The starting design was a 92-residue helical minibinder, modelled with its first, third and fifth helices against the target, a four helix bundle protein (the sequence may represent one domain).

Target sequence: MALSNELPVYVETYHYIQAVIDTQKNFPRDVKHTVGQEWIKIAISLPTFIVKANMFKSEREAYLTDFICEFEHCKLIVRLAGDNRWISRKQQSNLMYLEATIGKQVTAWKNASKKKYRKRTSADETD

Starting binder sequence: SNDDDDKDKIGKILSAYEKAKKKKGKGRKKAIKKLIKLAKKSKDPSFIFLIIVLLQKLAKEKGQDTSEIKKLLKKIAKKGSEFERMVVKVAL

Co-folded model of the target and the binder:
């Protein structure tokens, strides 16, 4: 089993969390202490789903689905922040680039997990 | 855990981090010790992850004393829990 910190998606999620920390400080004070702290709370929960997906092959698809569900909330916060001009266009663009990169990696990993698990099941059924 | 308790803890962690960024000497050391204390009190891996990320950001600051933080991060990389070592070793 490869260490979780060697996975590209773990590294990109780490960078996203760094960007969240740096970006939420620009929020207006009352938004920072509400939406900003919620954004950090959700973002810092994401690496655990990656670690669990890496460790537990049979539950991998489920942990990656949990990641996607939580990550959609992060994406909504970034959209809200951009729409309300709480962040610069450059900050929003950087965050959206990281979100797209992470999203592709998680989706590809989830799909590979489904094919590998289903392939074993389909071989049993065809016999 | 309770959402309001989690946000309160995140607020305390970020406050200690900002104090460590602003201050030098004894004030900076006190703020870093507070970050470490908050990590030790936490049962939630997410808060441990956050604090290690913040320590790494402090360790990369120009114009600040980073020696104690770098020493701490090296200790975590060698003798920390498996989870803590994973977080510290994400180096880019």
């Amino acid at each position: 089993m490869a260490l979780s910190n060697e996975l590209p998606v773990y590294v990109e999620t780490y960078h996203y969390i760094q960007a969240v920390i740096d970006t939420q400080k620009n929020f207006p004070r009352d938004v920072k202490h509400t939406v900003g702290q919620e954004w950090i709370k959700i973002a810092i929960s994401l690496p655990t789903f990656i670690v669990k997906a890496n460790m537990f092959k049979s539950e991998r698809e489920a942990y990656l689905t949990d990641f996607i569900c939580e990550f959609e909330h992060c994406k909504l916060i970034v959209r809200l922040a951009g729409d309300n001009r709480w962040i610069s266009r450059k900050q929003q663009s950087n965050l959206m680039y990281l979100e797209a990169t992470i999203g592709k990696q998680v989706t590809a990993w989830k799909n590979a997990s489904k094919k590998k698990y289903r392939k074993r099941t389909s071989a049993d059924e065809t016999d | 855990s309770n959402d309001d308790d989690d946000k309160d803890k995140i607020g305390k962690i970020l406050s200690a981090y900002e104090k460590a960024k602003k201050k030098k000497g004894k004030g900076r050391k006190k703020a870093i010790k507070k970050l470490i204390k908050l990590a030790k009190k936490s049962k939630d891996p997410s808060f441990i992850f956050l604090i290690i990320v913040l320590l790494q950001k402090l360790a990369k600051e120009k114009g600040q004393d980073t020696s104690e933080i770098k020493k701490l991060l090296k200790k975590i990389a060698k003798k920390g829990s498996e989870f803590e070592r994973m977080v510290v070793k994400v180096a880019l």

All structures and binding outcomes described here came from computation, not from experiment.

On binder helix 1, I10 lay among target Q37, I40, K41 and I44, and L14 touched target I40. Binder D3 and K7 formed salt bridges with target K41 and E38, respectively. Helix 3 placed F49, L50, V53 and L54 across a hydrophobic target surface comprising Y10, Y14, I17, I21, I40, I44 and P47. On helix 5, M86 and V90 rested near the target's N-terminus. Each step mutated the running best, initially this design.

## Step 1: S46F and Q56Y

Binder S46 touched target I44 and hydrogen-bonded to its backbone, while binder Q56, also on helix 3, hydrogen-bonded to target Y14. With both made aromatic, predicted affinity decreased sharply. The variant could not be placed reliably on the target. Lost hydrogen bonds or crowding at either site may have been responsible.

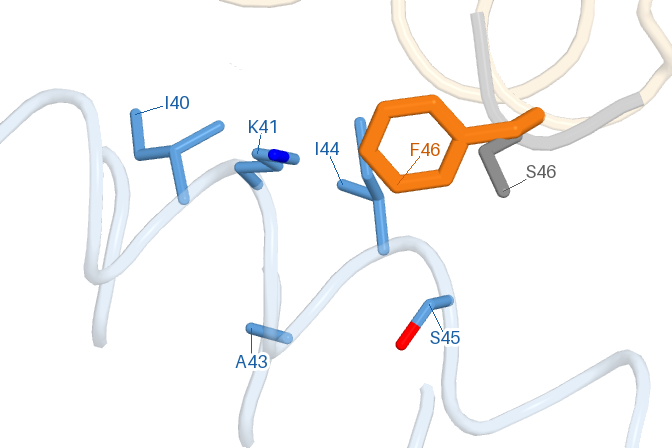
S46F, overlaid on the earlier pose, with the old side chain gray, the new one orange and target residues including I44 and S45 blue. Each close-up shows one of several predicted models, with close polar atoms joined by dashes; the text counts only contacts that most of the models share.

## Step 2: I10Q and L92S

Binder I10 sat against target Q37, I40, K41 and I44, whereas the terminal L92 only grazed target H15. The pair was predicted to be very harmful, and no dependable binding mode emerged. A polar amide at the well-packed position 10 seems the likelier cause, although neither mutation was tested alone.

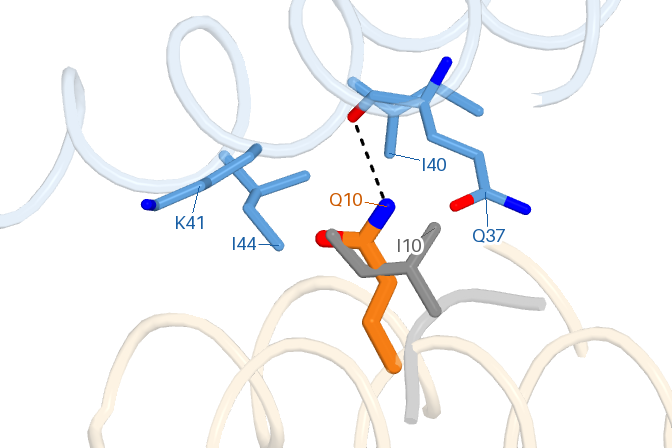
I10Q with target Q37, I40, K41 and I44.

## Step 3: L14W

Binder L14, on helix 1, contacted target I40. Tryptophan here made the modelled interaction much weaker. The new ring lay against target I21 and Q24 instead, while binder I10 lost target I40 and binder K7 lost target E38. The bulky indole probably disturbed the seating of helix 1.

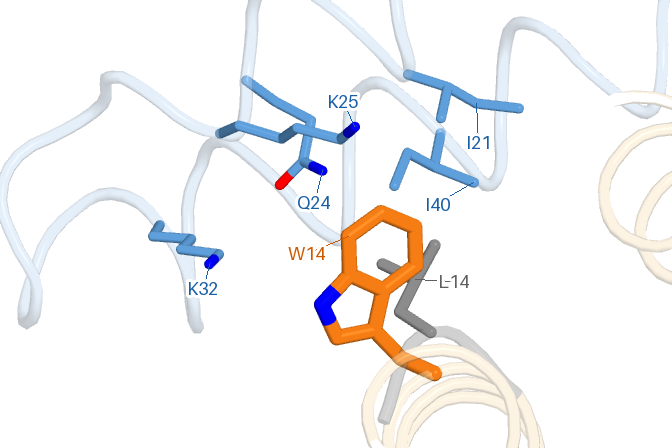
L14W with target I21, Q24 and I40.

## Step 4: L50W and M86T

Binder L50 bridged target I21, I40 and I44, and binder M86 met target S4 and N5. These mutations were expected to reduce affinity greatly. The resulting geometry was uncertain. Tryptophan may have been too large for the space between the isoleucines, though threonine could also have contributed.

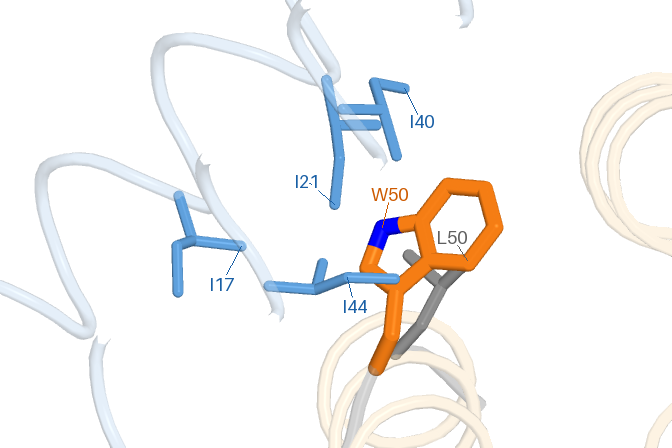
L50W, overlaid on the earlier pose, with target I17, I21, I40 and I44.

## Step 5: F47P and Q56Y

On binder helix 3, F47 leaned on target I44 and Q56 hydrogen-bonded to target Y14. A large decrease in predicted affinity followed, with no trustworthy arrangement of the chains. Proline lacks a backbone hydrogen-bond donor and may have distorted the helix, but Q56Y, shared with step 1, could equally explain the loss.

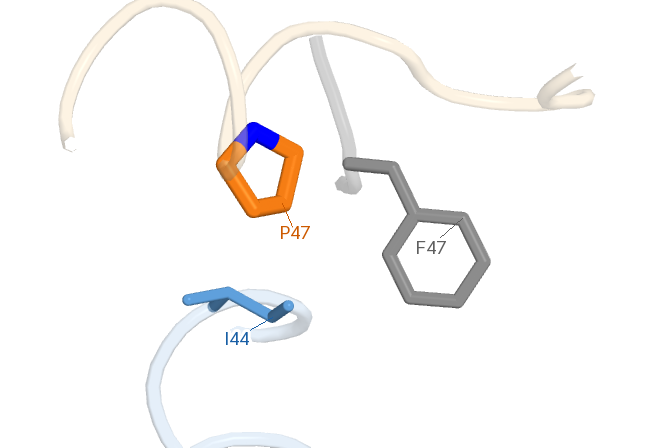
F47P, overlaid on the earlier pose, beside target I44.

## Step 6: S46W and Q56V

These mutations replaced the binder side chains that hydrogen-bonded to the target's I44 backbone and Y14. The modelled interaction became far weaker, and new contacts could not be assigned. As in step 1, a large ring at position 46 may have fitted poorly, and valine's side chain cannot hydrogen-bond as glutamine's does.

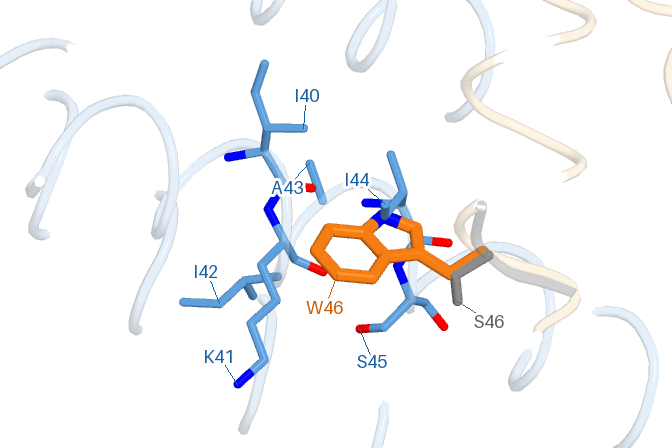
S46W, overlaid on the earlier pose, with target I40 through S45.

## Step 7: D3Y and V53H

Binder D3 paired with target K41, and binder V53 rested on target Y14. Together the mutations were predicted to be strongly harmful, leaving the binder's position in doubt. Removing the salt bridge, bringing a polar ring onto the hydrophobic surface, or both could account for this.

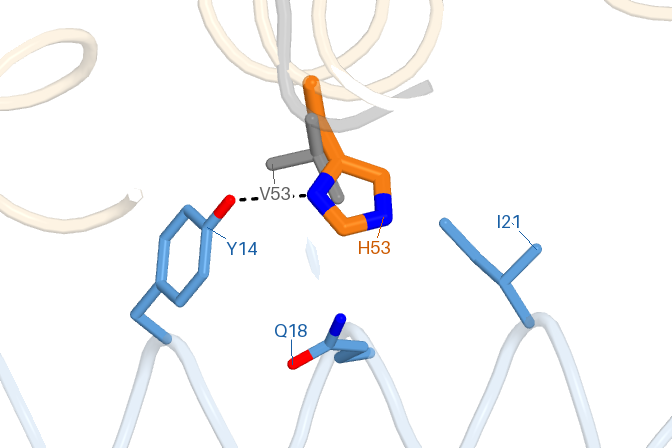
V53H with target Y14, Q18 and I21.

## Step 8: L50V

Binder L50, in contact with target I21, I40 and I44, was shortened to valine. Predicted affinity decreased steeply. V50 kept I44 but no longer reached I21 or I40, suggesting that this site needs leucine's length as well as its hydrophobicity.

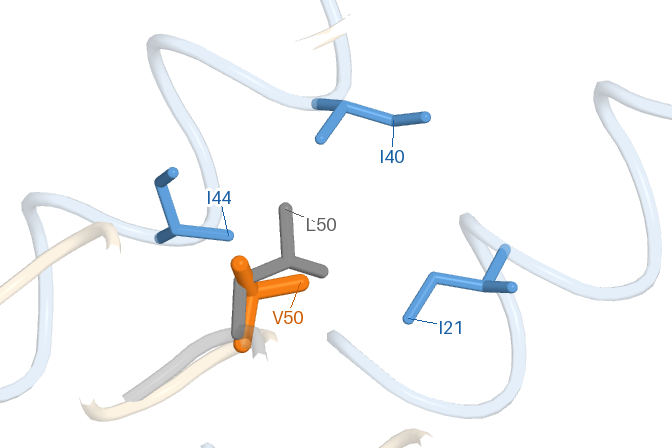
L50V with target I21, I40 and I44.

## Step 9: L50Q

The same binder leucine, set among the target isoleucines, was changed to glutamine. The modelled interaction weakened greatly, and no reliable complex was obtained. Glutamine has sufficient length, but burying its amide among side chains that offer no hydrogen bonds was probably costly.

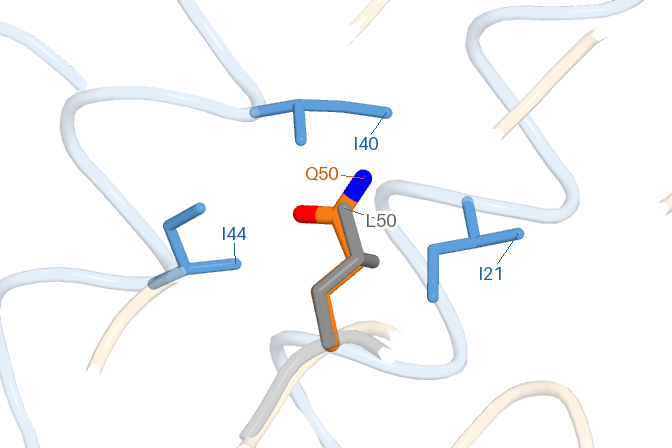
L50Q, overlaid on the earlier pose, with target I21, I40 and I44.

## Step 10: G11F and S46D

Binder G11, on helix 1, made marginal contact with target Q37, and binder S46 hydrogen-bonded to the target's I44 backbone. The combination was expected to reduce affinity severely. F11 reached target H33, while D46 touched target I44 and S45 and hydrogen-bonded to T48. These contacts do not explain the loss, although added bulk or a partly buried charge might.

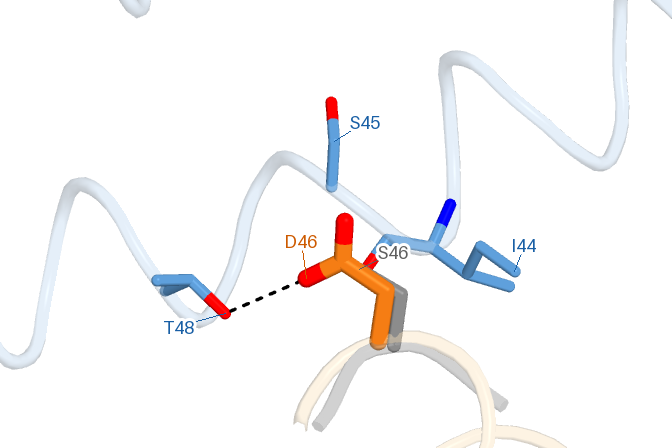
S46D with target I44, S45 and T48.

## Step 11: I10S and M86Y

Binder I10 nestled among target Q37, I40, K41 and I44, and binder M86 lay beside target S4 and N5. Predicted affinity fell by a wide margin, so the starting design remained the running best. The variant had no well-defined placement. Serine may have left a gap beneath helix 1, or tyrosine may have crowded the target's N-terminus.

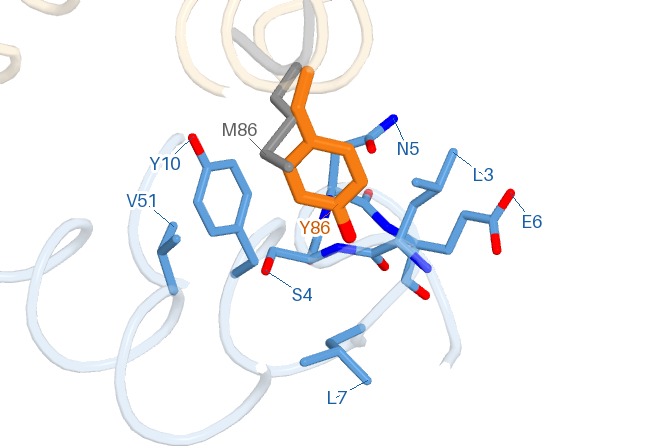
M86Y, overlaid on the earlier pose, with target S4, N5, Y10 and V51.

## Step 12: S46N

Binder S46, which touched target I44 and bonded to its backbone, became asparagine. Predicted affinity increased, and the variant became the running best. N46 contacted target I44 and S45 and hydrogen-bonded to T48, although binder L14 lost target I40. The longer polar side chain probably suited the distance to T48. Aspartate had made the same contacts in step 10, which points to its charge or to G11F as the problem there.

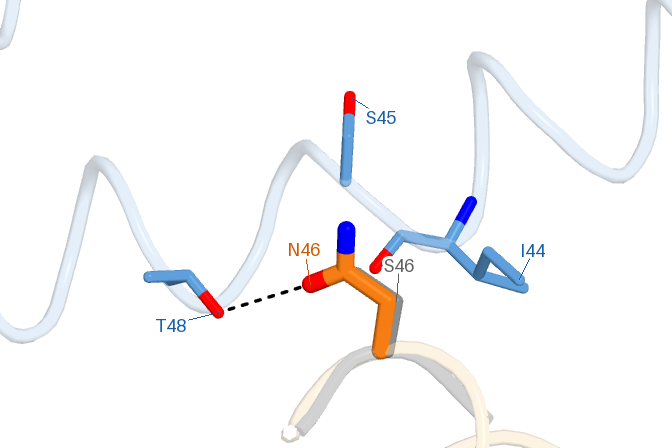
S46N with target I44, S45 and T48.

## Step 13: K7L and P45L

Binder K7 lay against target E38 in a salt bridge, and P45, early in helix 3, only brushed target T48. The modelled interaction got stronger, and both mutations were carried forward. L7 settled against target Q37 and K41, with a backbone hydrogen bond to Q37, whereas L45 had no persistent target contact. Leucine packing along the hydrocarbon portions of Q37 and K41 may have outweighed the salt bridge, but an indirect effect of P45L remains possible.

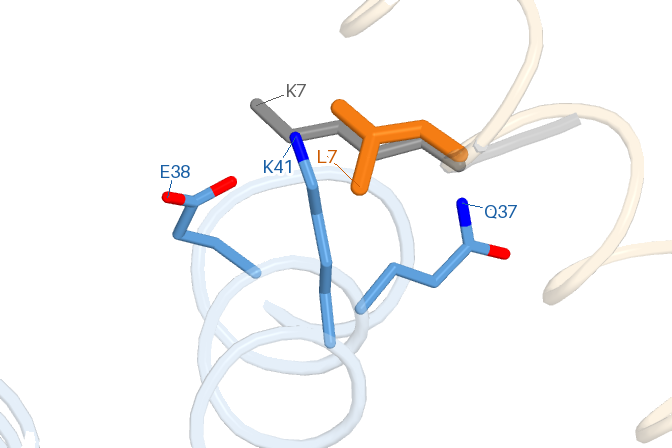
K7L with target Q37, E38 and K41.

## Step 14: D6E and F47K

In the running best, binder D6 touched and formed a salt bridge with target K41, and binder F47 contacted target I44. Predicted affinity was essentially unchanged, and the mutations were not kept. E6 had no consistent partner, K47 only skimmed I44, and binder I10 lost target Q37. The original contacts were probably peripheral.

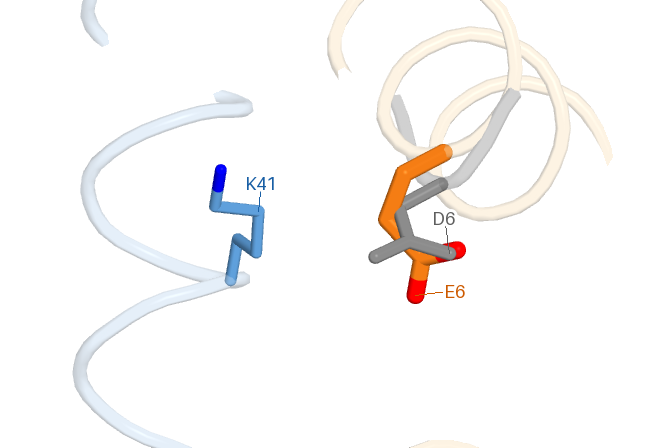
D6E beside target K41.

## Step 15: K21D and M86P

Binder K21, on helix 1, sat near the like-charged target K25. Binder M86 now touched target S4, N5 and Y10, with a backbone hydrogen bond to N5. The pair was expected to enhance affinity and joined the running best.

D21 made only slight contact with K25, and P86 kept methionine's packing partners without the hydrogen bond. Elsewhere, binder E18 gained a salt bridge to target K32, and binder V53 and E82 reached target I21 and M55, respectively. Relief of charge repulsion, a reseating of helix 5 by proline, or both may have helped.

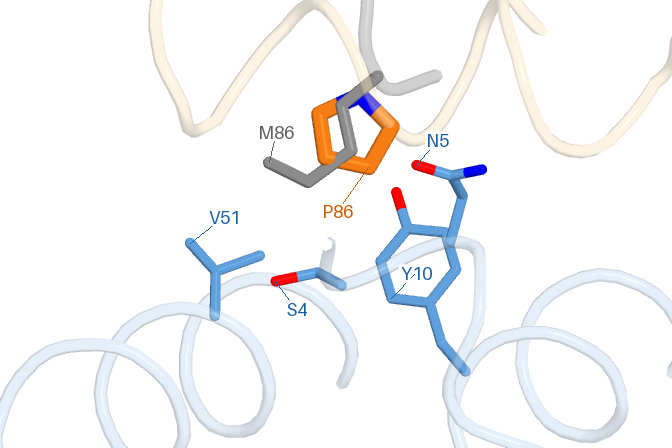
M86P with target S4, N5, Y10 and V51.

## Step 16: E18Q and P86Y

Binder E18, on helix 1, paired with target K32, and binder P86 fitted against target S4, N5 and Y10. The modelled interaction got much weaker, and neither mutation was retained. Q18 merely grazed target K25. Y86 lay instead against target V51 and M55 and hydrogen-bonded to N54, while binder V87 lost target Y10 and Y14 and binder K89 lost target N5. Displacement of helix 5 and loss of the salt bridge are both plausible causes.

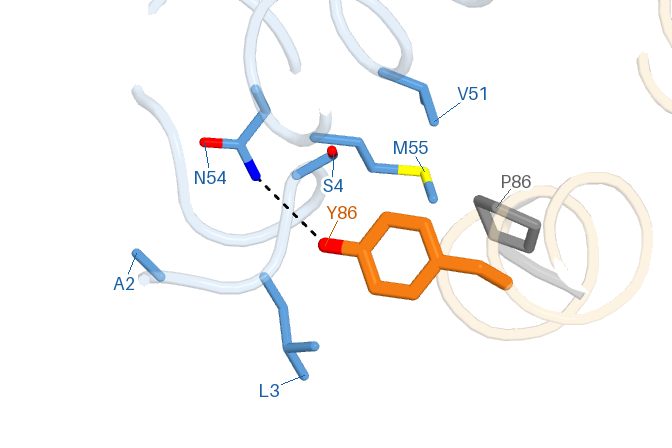
P86Y, with the earlier binder overlaid on the new pose, beside target S4, V51, N54 and M55.

## Step 17: V87I

Binder V87, on helix 5, touched target Y14 and made a backbone hydrogen bond to Y10. Isoleucine was predicted to be harmless but offered no clear gain, so valine stayed. I87 kept these interactions and added packing against Y10. Binder V53 and Q56 gained packing with target I17 and Y14, but binder N46 lost its hydrogen bond to target T48, F47 lost target I44 and F49 lost target I17. The gains and losses may have cancelled.

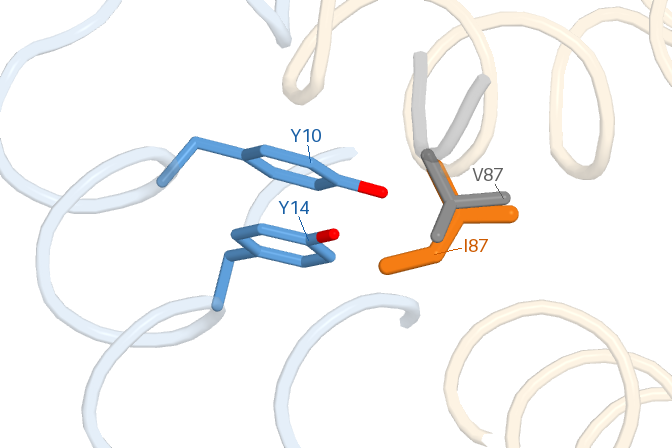
V87I with target Y10 and Y14.

## The final design and the target's preferences

The best design overall came from step 15 and carried K7L, K21D, P45L, S46N and M86P. Its interface was modelled with confidence, and its predicted affinity was far above that of the start.

Final binder sequence: SNDDDDLDKIGKILSAYEKADKKKGKGRKKAIKKLIKLAKKSKDLNFIFLIIVLLQKLAKEKGQDTSEIKKLLKKIAKKGSEFERPVVKVAL

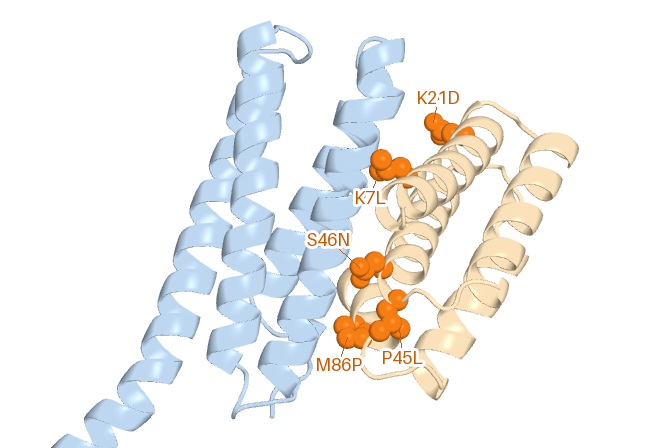
The final complex, with the target pale blue, the binder pale orange and side chains that differ from the start as orange spheres.

The predictions favor a hydrophobic centre on binder helix 3. The clearest preference is for leucine at position 50, spanning target I21, I40 and I44. Binder F49, V53 and L54 extend this surface, bordered by Q56 and K57, which make polar contacts with target Y14 and D22, though none of these was mutated alone. Position 46 favors asparagine, a compact neutral side chain that can hydrogen-bond to target T48.

The remaining preferences rest mostly on paired mutations and modelled contacts. On binder helix 1, the predictions favor aliphatic residues at 7 and 10 against target Q37, I40 and K41, and acidic residues at 3, 18 and 21 near target K41, K32 and K25, respectively. On helix 5, they favor compact P86, V87 and V90 along target S4, N5, Y10 and Y14, with the binder's loop residue F83 covering target T48, V51, K52 and M55.

The predictions argue most directly against a shorter or polar side chain at binder position 50 and tryptophan at 14. Less certainly, they disfavor polar residues at 10, aromatic rings at 46 or 86, replacement of Q56, and a positive charge facing target K25.